# Reading a minibinder interface on the G domain of DRG2

A phenylalanine sits in a loop of the target, the one aromatic ring in a site otherwise built largely from helices. Isoleucines and leucines extend the greasy surface around it, with lysine, arginine and glutamate side chains close by. The site belongs to the OBG-type G domain of human developmentally-regulated GTP-binding protein 2 (DRG2), and the binder is a helical miniprotein of 93 residues.

Target sequence: ARVALIGFPSVGKSTFLSLMTSTASEAASYEFTTLTCIPGVIEYKGANIQLLDLPGIIEGAAQGKGRGRQVIAVARTADVIIMMLDATKGEVQRSLLEKELESVGIRLNKHKPNIYFKPKKGGGISFNSTVTLTQCSEKLVQLILHEYKIFNAEVLFREDCSPDEFIDVIVGNRVYMPCLYVYNKIDQISMEEVDRLARKPNSVVISCGMKLNLDYLLEMLWEYLA

Starting binder: SEEEEKDVKKLKKEMKKALLARESSDFRLILFLLMGSLDPKDFFKEFKKFVKDVFKEVSDEEKKEILKIMMNVMSDYPDIFAMMFKDIEEEEN

Co-folded model of the target and the binder:
């Protein structure tokens, strides 16, 4: 399994990796642990953990022609994303990273929309639905398809989906994967804020500096890897 | 910190280089890194300084072109800018 670790500078990615290696070694001392350092990849218990180095975007951007974006696009090859966040900086970091990952075709913690779409050589647009639709209509679907120069297709909605989810299906270059949000530095925020973050879906709160809640993080990570 | 300050200086240097070269894609990604690296108040302070610095080096015609690039890129982040501005208001209270 491939894991992409992404986060802004100074969120504690290197400290986290060091603790994960140490914690995993203790947890895996009874089985097998292989940690191999490949440039940008660390192997752990049959999983390859790839560090998405956001400072490396600076070097890519200096080369021009969108090469910085290609650094982020590597996350498309991952099976799981670990998003490392600074708990003291609110939700801005998360929103920024989610937006950039979505811009390269990744859909986090979502399933592929249950929409059947097949282009045809003729016969126009055939539209059907097995459920009641609240966000799309036949007219809107036709307009969207015509915008993408698709004039003949079969479309069957088996799920009530948004127009954006339909566009994702017809564009087809989307990757759907789980994302574990890891909020670090909880020792620097109030217990009220820790509780708020901990209640978020797919989220874990930790402090690498004080080694808080690392056992739970490891348990969740292994569930995602299985 | 001293390392964070060094990183911000590097980001601003590369952001200016990208913007003056009209590389909007590169400018966008460096802006993304700067927004994620700084608290909202510090980001707006540093971005204001950045804009003033760039406009000192360009002609009035170039300023229009650079403004268009900046506005187009910033329009990609309207929800995030709103979120950052809201956080600043809460700190002032």
């Amino acid at each position: 399994a491939r894991v992409a670790l992404i986060g802004f500078p100074s969120v504690g990615k290197s400290t986290f990796l060091s603790l994960m290696t140490s914690t995993a070694s203790e947890a895996a001392s009874y089985e097998f642990t292989t940690l191999t350092c490949i440039p940008g990849v660390i192997e752990y218990k049959g999983a390859n953990i790839q560090l998405l180095d956001l400072p490396g975007i600076i070097e890519g951007a200096a080369q021009g022609k969108g090469r910085g974006r290609q650094v982020i696009a590597v996350a498309r090859t991952a099976d799981v994303i670990i998003m490392m966040l600074d708990a003291t900086k609110g939700e801005v970091q998360r929103s920024l990273l989610e937006k950039e990952l979505e811009s390269v075709g990744i859909r986090l913690n979502k399933h592929k929309p249950n929409i059947y779409f097949k282009p045809k050589k003729g016969g126009g647009i055939s539209f059907n639905s097995t459920v009641t639709l609240t966000q799309c209509s036949e007219k809107l679907v036709q307009l969207i398809l015509h915008e993408y120069k698709i004039f003949n297709a079969e479309v069957l909605f088996r799920e009530d989906c948004s127009p954006d989810e339909f566009i994702d299906v017809i564009v087809g270059n989307r990757v759907y994967m789980p994302c574990l949000y890891v909020y670090n530095k909880i020792d620097q925020i109030s217990m009220e804020e820790v509780d708020r973050l901990a209640r978020k879906p797919n989220s874990v709160v930790i402090s690498c500096g004080m080694k808080l809640n690392l056992d739970y993080l490891l348990e969740m990570l292994w569930e995602y890897l299985a | 910190s001293e390392e964070e300050e060094k990183d911000v200086k590097k980001l601003k240097k590369e952001m200016k280089k990208a913007l003056l070269a009209r590389e909007s894609s590169d400018f966008r990604l460096i802006l993304f890194l700067l927004m994620g690296s700084l608290d909202p108040k510090d980001f707006f302070k540093e971005f204001k300084k950045f804009v003033k610095d760039v406009f000192k080096e360009v002609s009035d015609e170039e300023k229009k072109e650079i403004l268009k690039i900046m506005m187009n890129v910033m329009s990609d982040y309207p929800d995030i800018f709103a979120m950052m501005f809201k956080d600043i208001e809460e700190e002032e209270n």

All structures and outcomes here come from computation, with no measured affinity behind them.

At the start, binder helix 2 lays Leu29, Phe32 and Leu33 across target Phe8, Ile57, Leu96 and their neighbours. Helix 4 follows the target from Glu91 to Glu100, while helix 1 leans on target Ile58. Each candidate is made from the running best and compared with it.

## 1. Isoleucine 80 to valine

Swapping isoleucine 80 to valine leaves computed binding about level. This helix 4 residue rests on target Ser95 and Leu96, and valine keeps both while also touching Lys99. One methyl group seems dispensable here, but the starting design remains the running best.

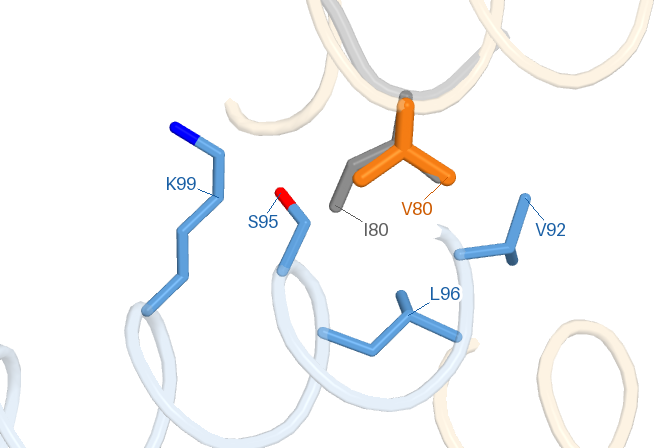
Isoleucine 80 (gray) to valine (orange), with target Val92, Ser95, Leu96 and Lys99 in blue. The close-ups each come from a single predicted structure, whose polar contacts are dashed; the discussion ignores those that don't recur across predictions.

## 2. Phenylalanine 32 to valine

The predicted effect of phenylalanine 32 to valine is neutral, and the swap is dropped. From helix 2, the ring reaches target Phe8, Leu96, Leu97 and Glu100. Valine retains only Phe8 and Glu100, but binder Leu29 picks up target Ile72 and Glu100, which may compensate for the smaller hydrophobe.

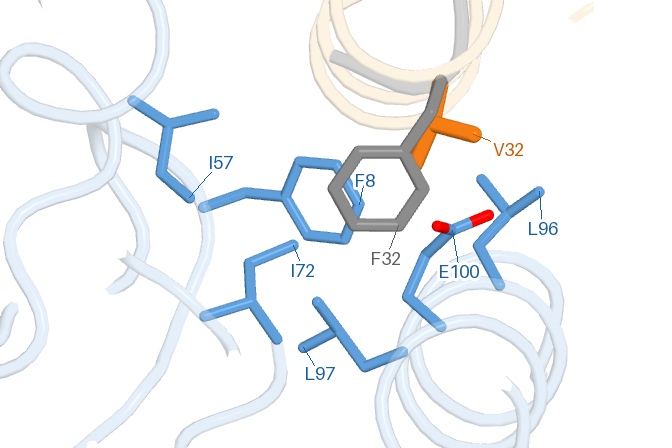
Phenylalanine 32 to valine, among target Phe8, Ile57, Leu96, Leu97 and Glu100.

## 3. Swaps at 14, 23 and 26

With glutamate 14 to leucine, glutamate 23 to aspartate and aspartate 26 to glycine together, the modelled interface probably deteriorates. Binder residue 14 still meets target Ile58, and loop residue 23 settles against target Lys65. Glycine, however, gives up most of the contact that binder Asp26 makes with target Ala61 and Gly64, and could loosen helix 2. The comparison cannot apportion blame, and none of the three is kept.

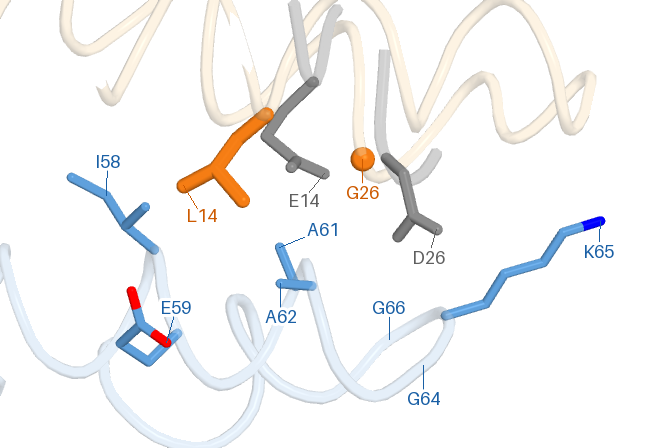
Glutamate 14 to leucine and aspartate 26 to glycine, near target Ile58, Ala61, Gly64 and Lys65.

## 4. Glycine 36 to phenylalanine

Changing glycine 36 to phenylalanine is predicted to weaken binding greatly. The glycine, in helix 2, makes a backbone hydrogen bond to target Gln93, whereas the variant cannot be placed reliably. So close an approach of the main chain probably leaves no room for a ring.

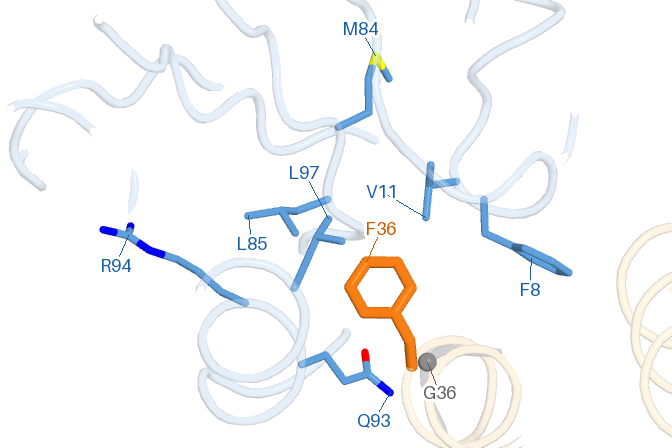
Glycine 36 to phenylalanine, with target Phe8, Val11, Gln93 and Leu97.

## 5. Isoleucine 80 to tyrosine

Isoleucine 80 to tyrosine makes little predicted difference. Where isoleucine sits on target Ser95 and Leu96, tyrosine only grazes Val92 and Leu96. The binder shifts, losing backbone hydrogen bonds to target Lys89 and Lys99 but gaining contacts with the target's own Phe32 and Lys65. These changes may cancel, and isoleucine stays.

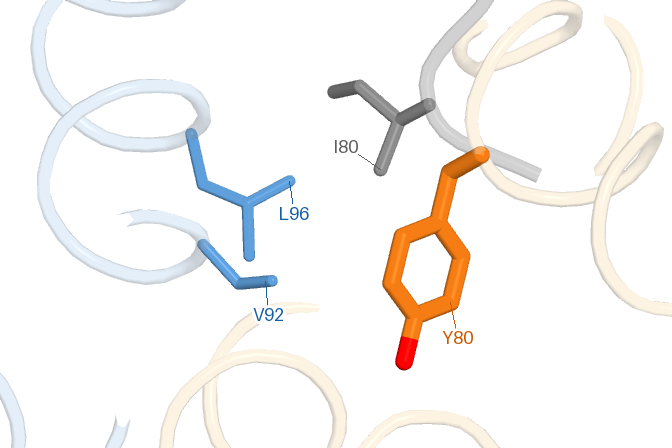
Isoleucine 80 to tyrosine beside target Val92 and Leu96, with the old binder laid onto the new pose.

## 6. Lysine 10 to leucine

Computed binding goes down with lysine 10 to leucine. The helix 1 lysine lies against target Ile58, and after the swap the model finds no dependable arrangement. Leucine ought to suit an isoleucine partner, so that contact does not explain the loss.

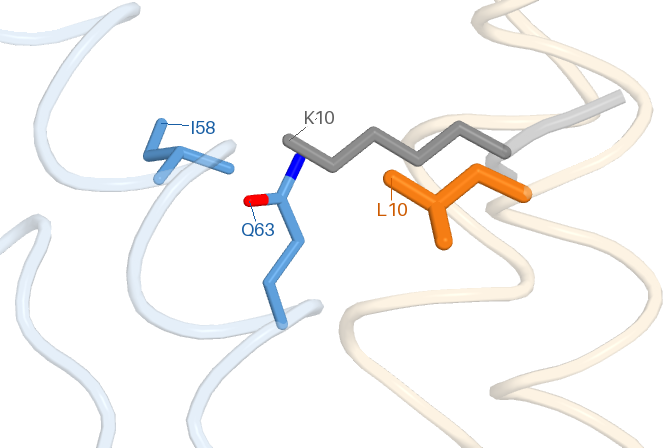
Lysine 10 to leucine, with target Ile58 and Gln63.

## 7. Glycine 36 to leucine

Glycine 36 to leucine is computed to be unfavorable. A complex with a backbone hydrogen bond to target Gln93 again gives way to an uncertain placement. Leucine is smaller and more flexible than phenylalanine, which suggests that the difficulty is bulk in general. The starting design still stands.

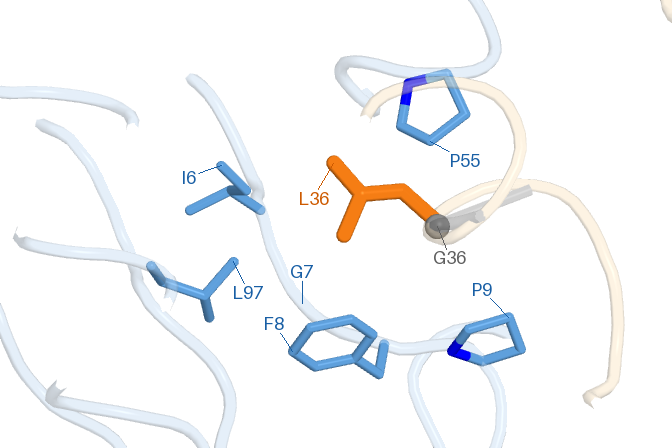
Glycine 36 to leucine near target Phe8, Pro9, Pro55 and Leu97, with the old binder superposed on the new pose.

## 8. Methionine 83 to isoleucine

With methionine 83 to isoleucine, the modelled interface improves greatly, and this candidate becomes the running best. The helix 4 methionine touches target Glu91 and Val92, while isoleucine touches only Glu91. The pose moves, and hydrogen bonds to target Lys89 and Glu100 disappear. A compact, stiffer side chain might seat the helix better, but the contacts themselves do not account for the gain.

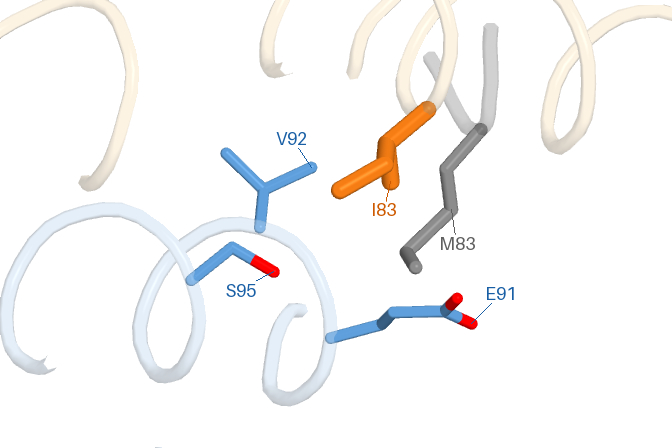
Methionine 83 to isoleucine, with target Glu91, Val92 and Ser95.

## 9. Swaps at 76, 83 and 87

Combining aspartate 76 to asparagine, isoleucine 83 to methionine and aspartate 87 to glutamate leaves predicted binding essentially unchanged. All three lie in helix 4. Asparagine preserves the backbone hydrogen bond to target Lys99, and methionine spreads over target Glu91, Val92 and Ser95. Binder Asp87 sits close to the like charge of target Glu91, whereas glutamate merely brushes that region. Relief of this repulsion may offset giving up the isoleucine. The running best is unchanged.

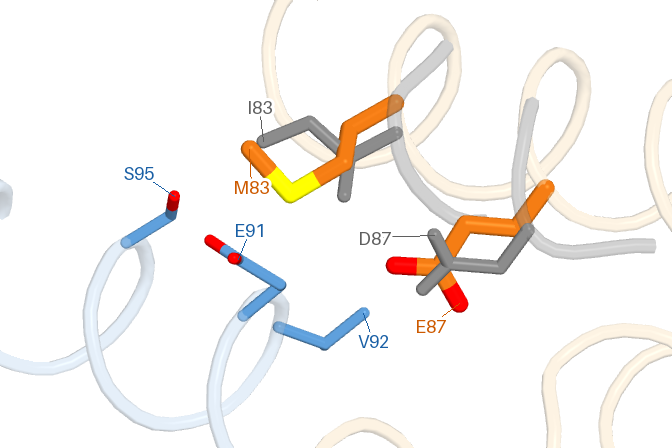
Isoleucine 83 to methionine and aspartate 87 to glutamate, facing target Glu91, Val92 and Ser95.

## 10. Glutamate 14 to leucine

On its own, glutamate 14 to leucine has a strongly negative predicted effect. In the running best this helix 1 glutamate has no consistent partner on the target, yet the leucine variant has no trustworthy docking. No lost contact explains this. Perhaps the charge matters to the binder's own fold or exposed surface.

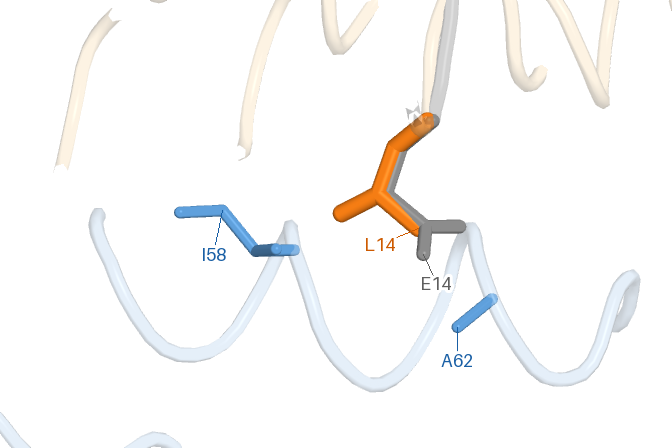
Glutamate 14 to leucine near target Ile58 and Ala62, with the old binder overlaid on the new pose.

## 11. Aspartate 76 to asparagine

Taken alone, aspartate 76 to asparagine is predicted to weaken binding and is set aside. The backbone hydrogen bond to target Lys99 fades to a glancing contact, and binder Tyr77 comes off target Leu96. Removing a negative charge near a lysine could loosen this end of helix 4, although the same asparagine holds the bond in candidate 9.

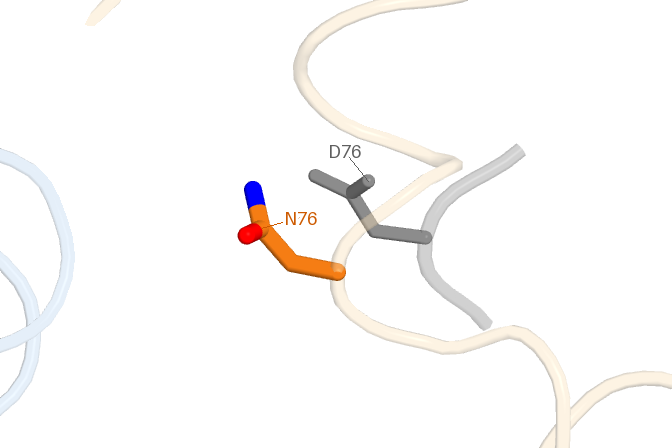
Aspartate 76 to asparagine, with no target residue near enough to draw.

## 12. Swaps at 30, 76 and 87

Computed binding goes up when isoleucine 30 to alanine joins aspartate 76 to asparagine and aspartate 87 to glutamate, and all three are carried forward. In helix 2, alanine gives up the isoleucine's contact with target Leu35. Binder Asn76 keeps the backbone bond to target Lys99. At position 87, a repulsive approach to target Glu91 becomes a hydrogen bond to its backbone, plausibly thanks to glutamate's extra reach. Binder Arg28 also gains a bond to the backbone of target Ile58. No single swap can claim the credit, least of all the asparagine, which is unfavorable alone.

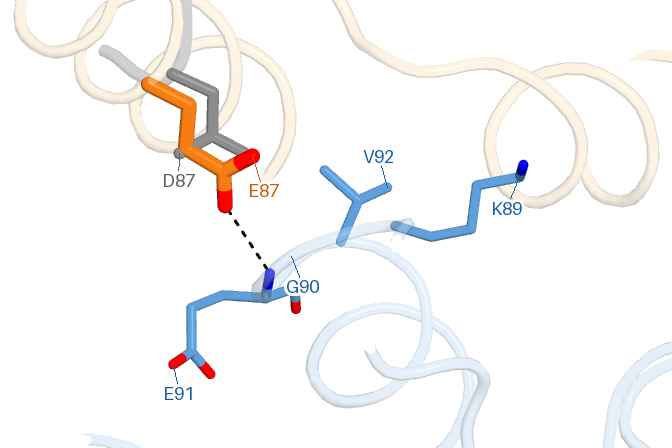
Aspartate 87 to glutamate, with target Lys89, Gly90, Glu91 and Val92.

## 13. Glycine 36 to tyrosine

The modelled interface deteriorates sharply on changing glycine 36 to tyrosine. The running best still has its backbone hydrogen bond to target Gln93, while the variant finds no convincing position. As with phenylalanine and leucine, crowding is the likely cause, and a polar hydroxyl offers no apparent relief.

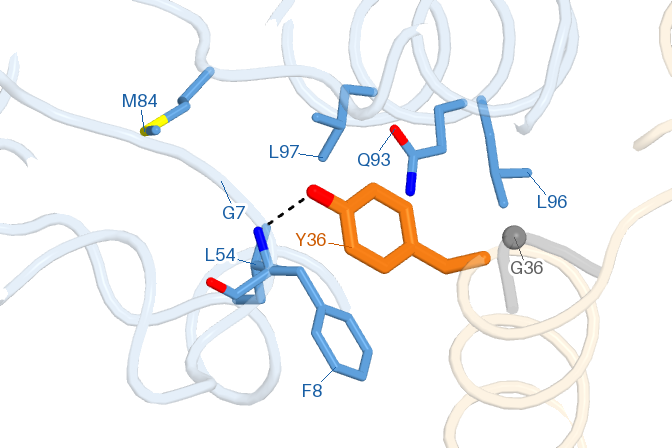
Glycine 36 to tyrosine, among target Phe8, Leu54, Gln93, Leu96 and Leu97.

## 14. Serine 25 to glutamate

Serine 25 to glutamate is computed to be slightly favorable and enters the running best. The helix 2 serine hardly reaches target Gln63, whereas glutamate forms a salt bridge with target Arg69. The pose shifts, bringing binder Arg28 near that same positive charge and breaking the salt bridge between binder Glu4 and target Lys89. Those costs may be why the gain is small.

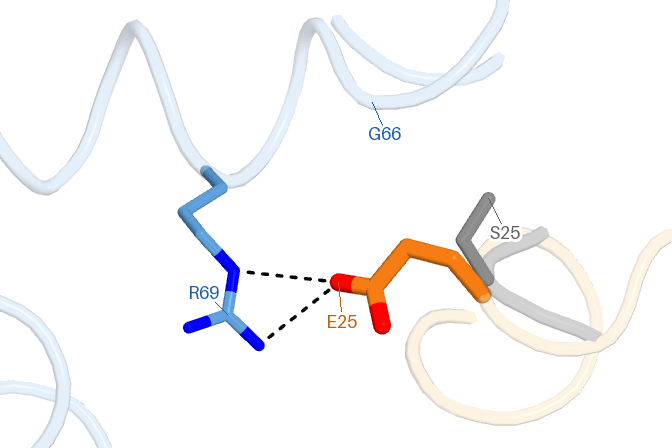
Serine 25 to glutamate beside target Gly66 and Arg69, with the old binder laid onto the new pose.

## 15. Phenylalanine 32 to arginine

Phenylalanine 32 to arginine sends computed binding steeply down. The ring here covers target Phe8, Ile57, Leu96 and Glu100. Arginine still touches Leu96, bridges to Glu100 and hydrogen bonds to the Ile57 backbone, but it loses Phe8. Since valine is tolerated in the starting design, the likely problem is burying a charge in a greasy patch, a cost that the new polar bonds seem unable to repay.

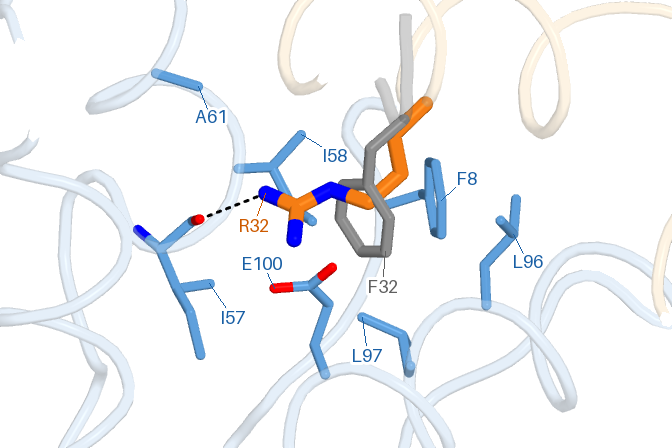
Phenylalanine 32 to arginine, with target Phe8, Ile57, Leu96 and Glu100.

## 16. Leucine 29 to tryptophan

Leucine 29 to tryptophan is predicted to strengthen binding slightly, and it is kept. In the running best this helix 2 leucine touches only target Ile57. Tryptophan trades that for target Gly68, Ile72 and Glu100. The broad indole probably benefits from the room beside a glycine, spanning more of the site.

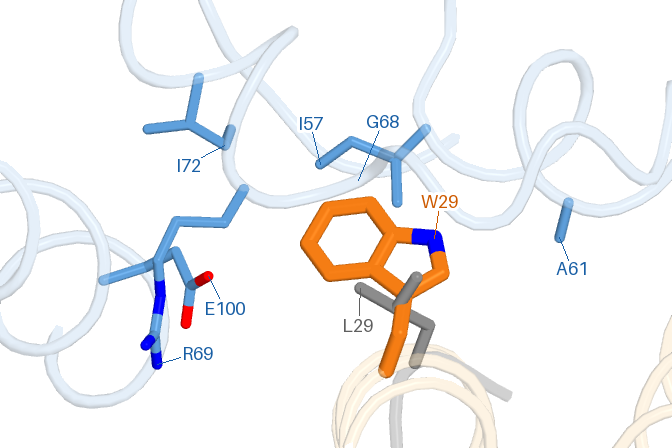
Leucine 29 to tryptophan, among target Ile57, Gly68, Ile72 and Glu100.

## 17. Aspartate 26 to threonine

The modelled interface holds steady with aspartate 26 to threonine, so the aspartate stays. It only skims target Gly66, while threonine rests against it, and helix 1 gains contacts with target Ile58, Ala61 and Ala62. Extra packing along this edge appears to count for little.

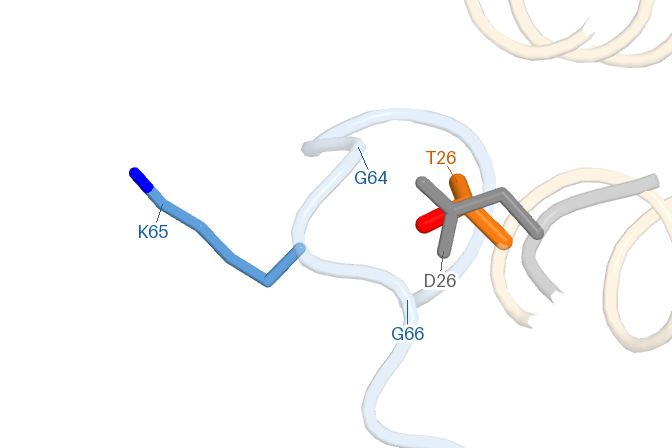
Aspartate 26 to threonine, beside target Gly64, Lys65 and Gly66.

## The overall best design

Candidate 16 is the overall best, with a confidently modelled interface and predicted binding far better than at the start. It carries serine 25 to glutamate, leucine 29 to tryptophan, isoleucine 30 to alanine, aspartate 76 to asparagine, methionine 83 to isoleucine and aspartate 87 to glutamate.

Final binder: SEEEEKDVKKLKKEMKKALLARESEDFRWALFLLMGSLDPKDFFKEFKKFVKDVFKEVSDEEKKEILKIMMNVMSNYPDIFAIMFKEIEEEEN

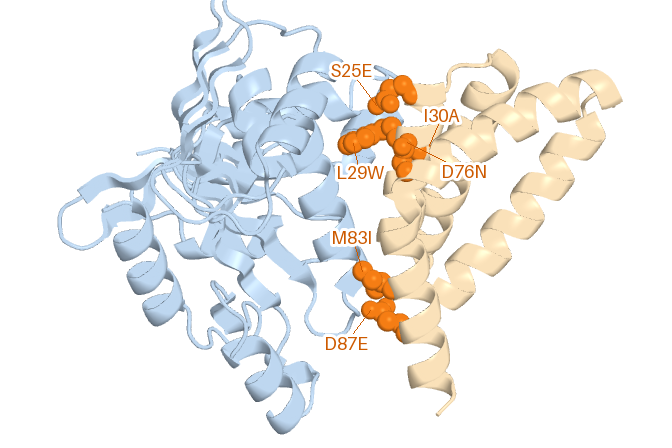
The final complex, with the target pale blue, the binder pale orange and side chains that differ from the start as orange spheres.

## What this target wants from a binder

The predictions favor a hydrophobic face on helix 2. Binder position 32 suits a nonpolar side chain against target Phe8, position 29 slightly prefers tryptophan over target Gly68 and Ile72, and binder Leu33 covers target Ile57 and Ile58. Glycine is favored at position 36, where the backbone bonds to target Gln93.

On helix 4, the models favor binder Tyr77, Ile80, Ile83 and Met84 packing along the target from Glu91 to Lys99. Position 80 is forgiving, while isoleucine at 83 gives the largest predicted gain, although its advantage may depend on its neighbours.

Polar contacts surround this core, with binder Arg28 paired to target Glu100, binder Asp79 to target Lys99, and binder Glu87 to the backbone of target Glu91. Glutamate at 25 is mildly favored, though its salt bridge is not among the final contacts.

The predictions argue against bulk at 36, arginine at 32, asparagine at 76 as a lone change, and leucine in place of the charged residues at 10 and 14.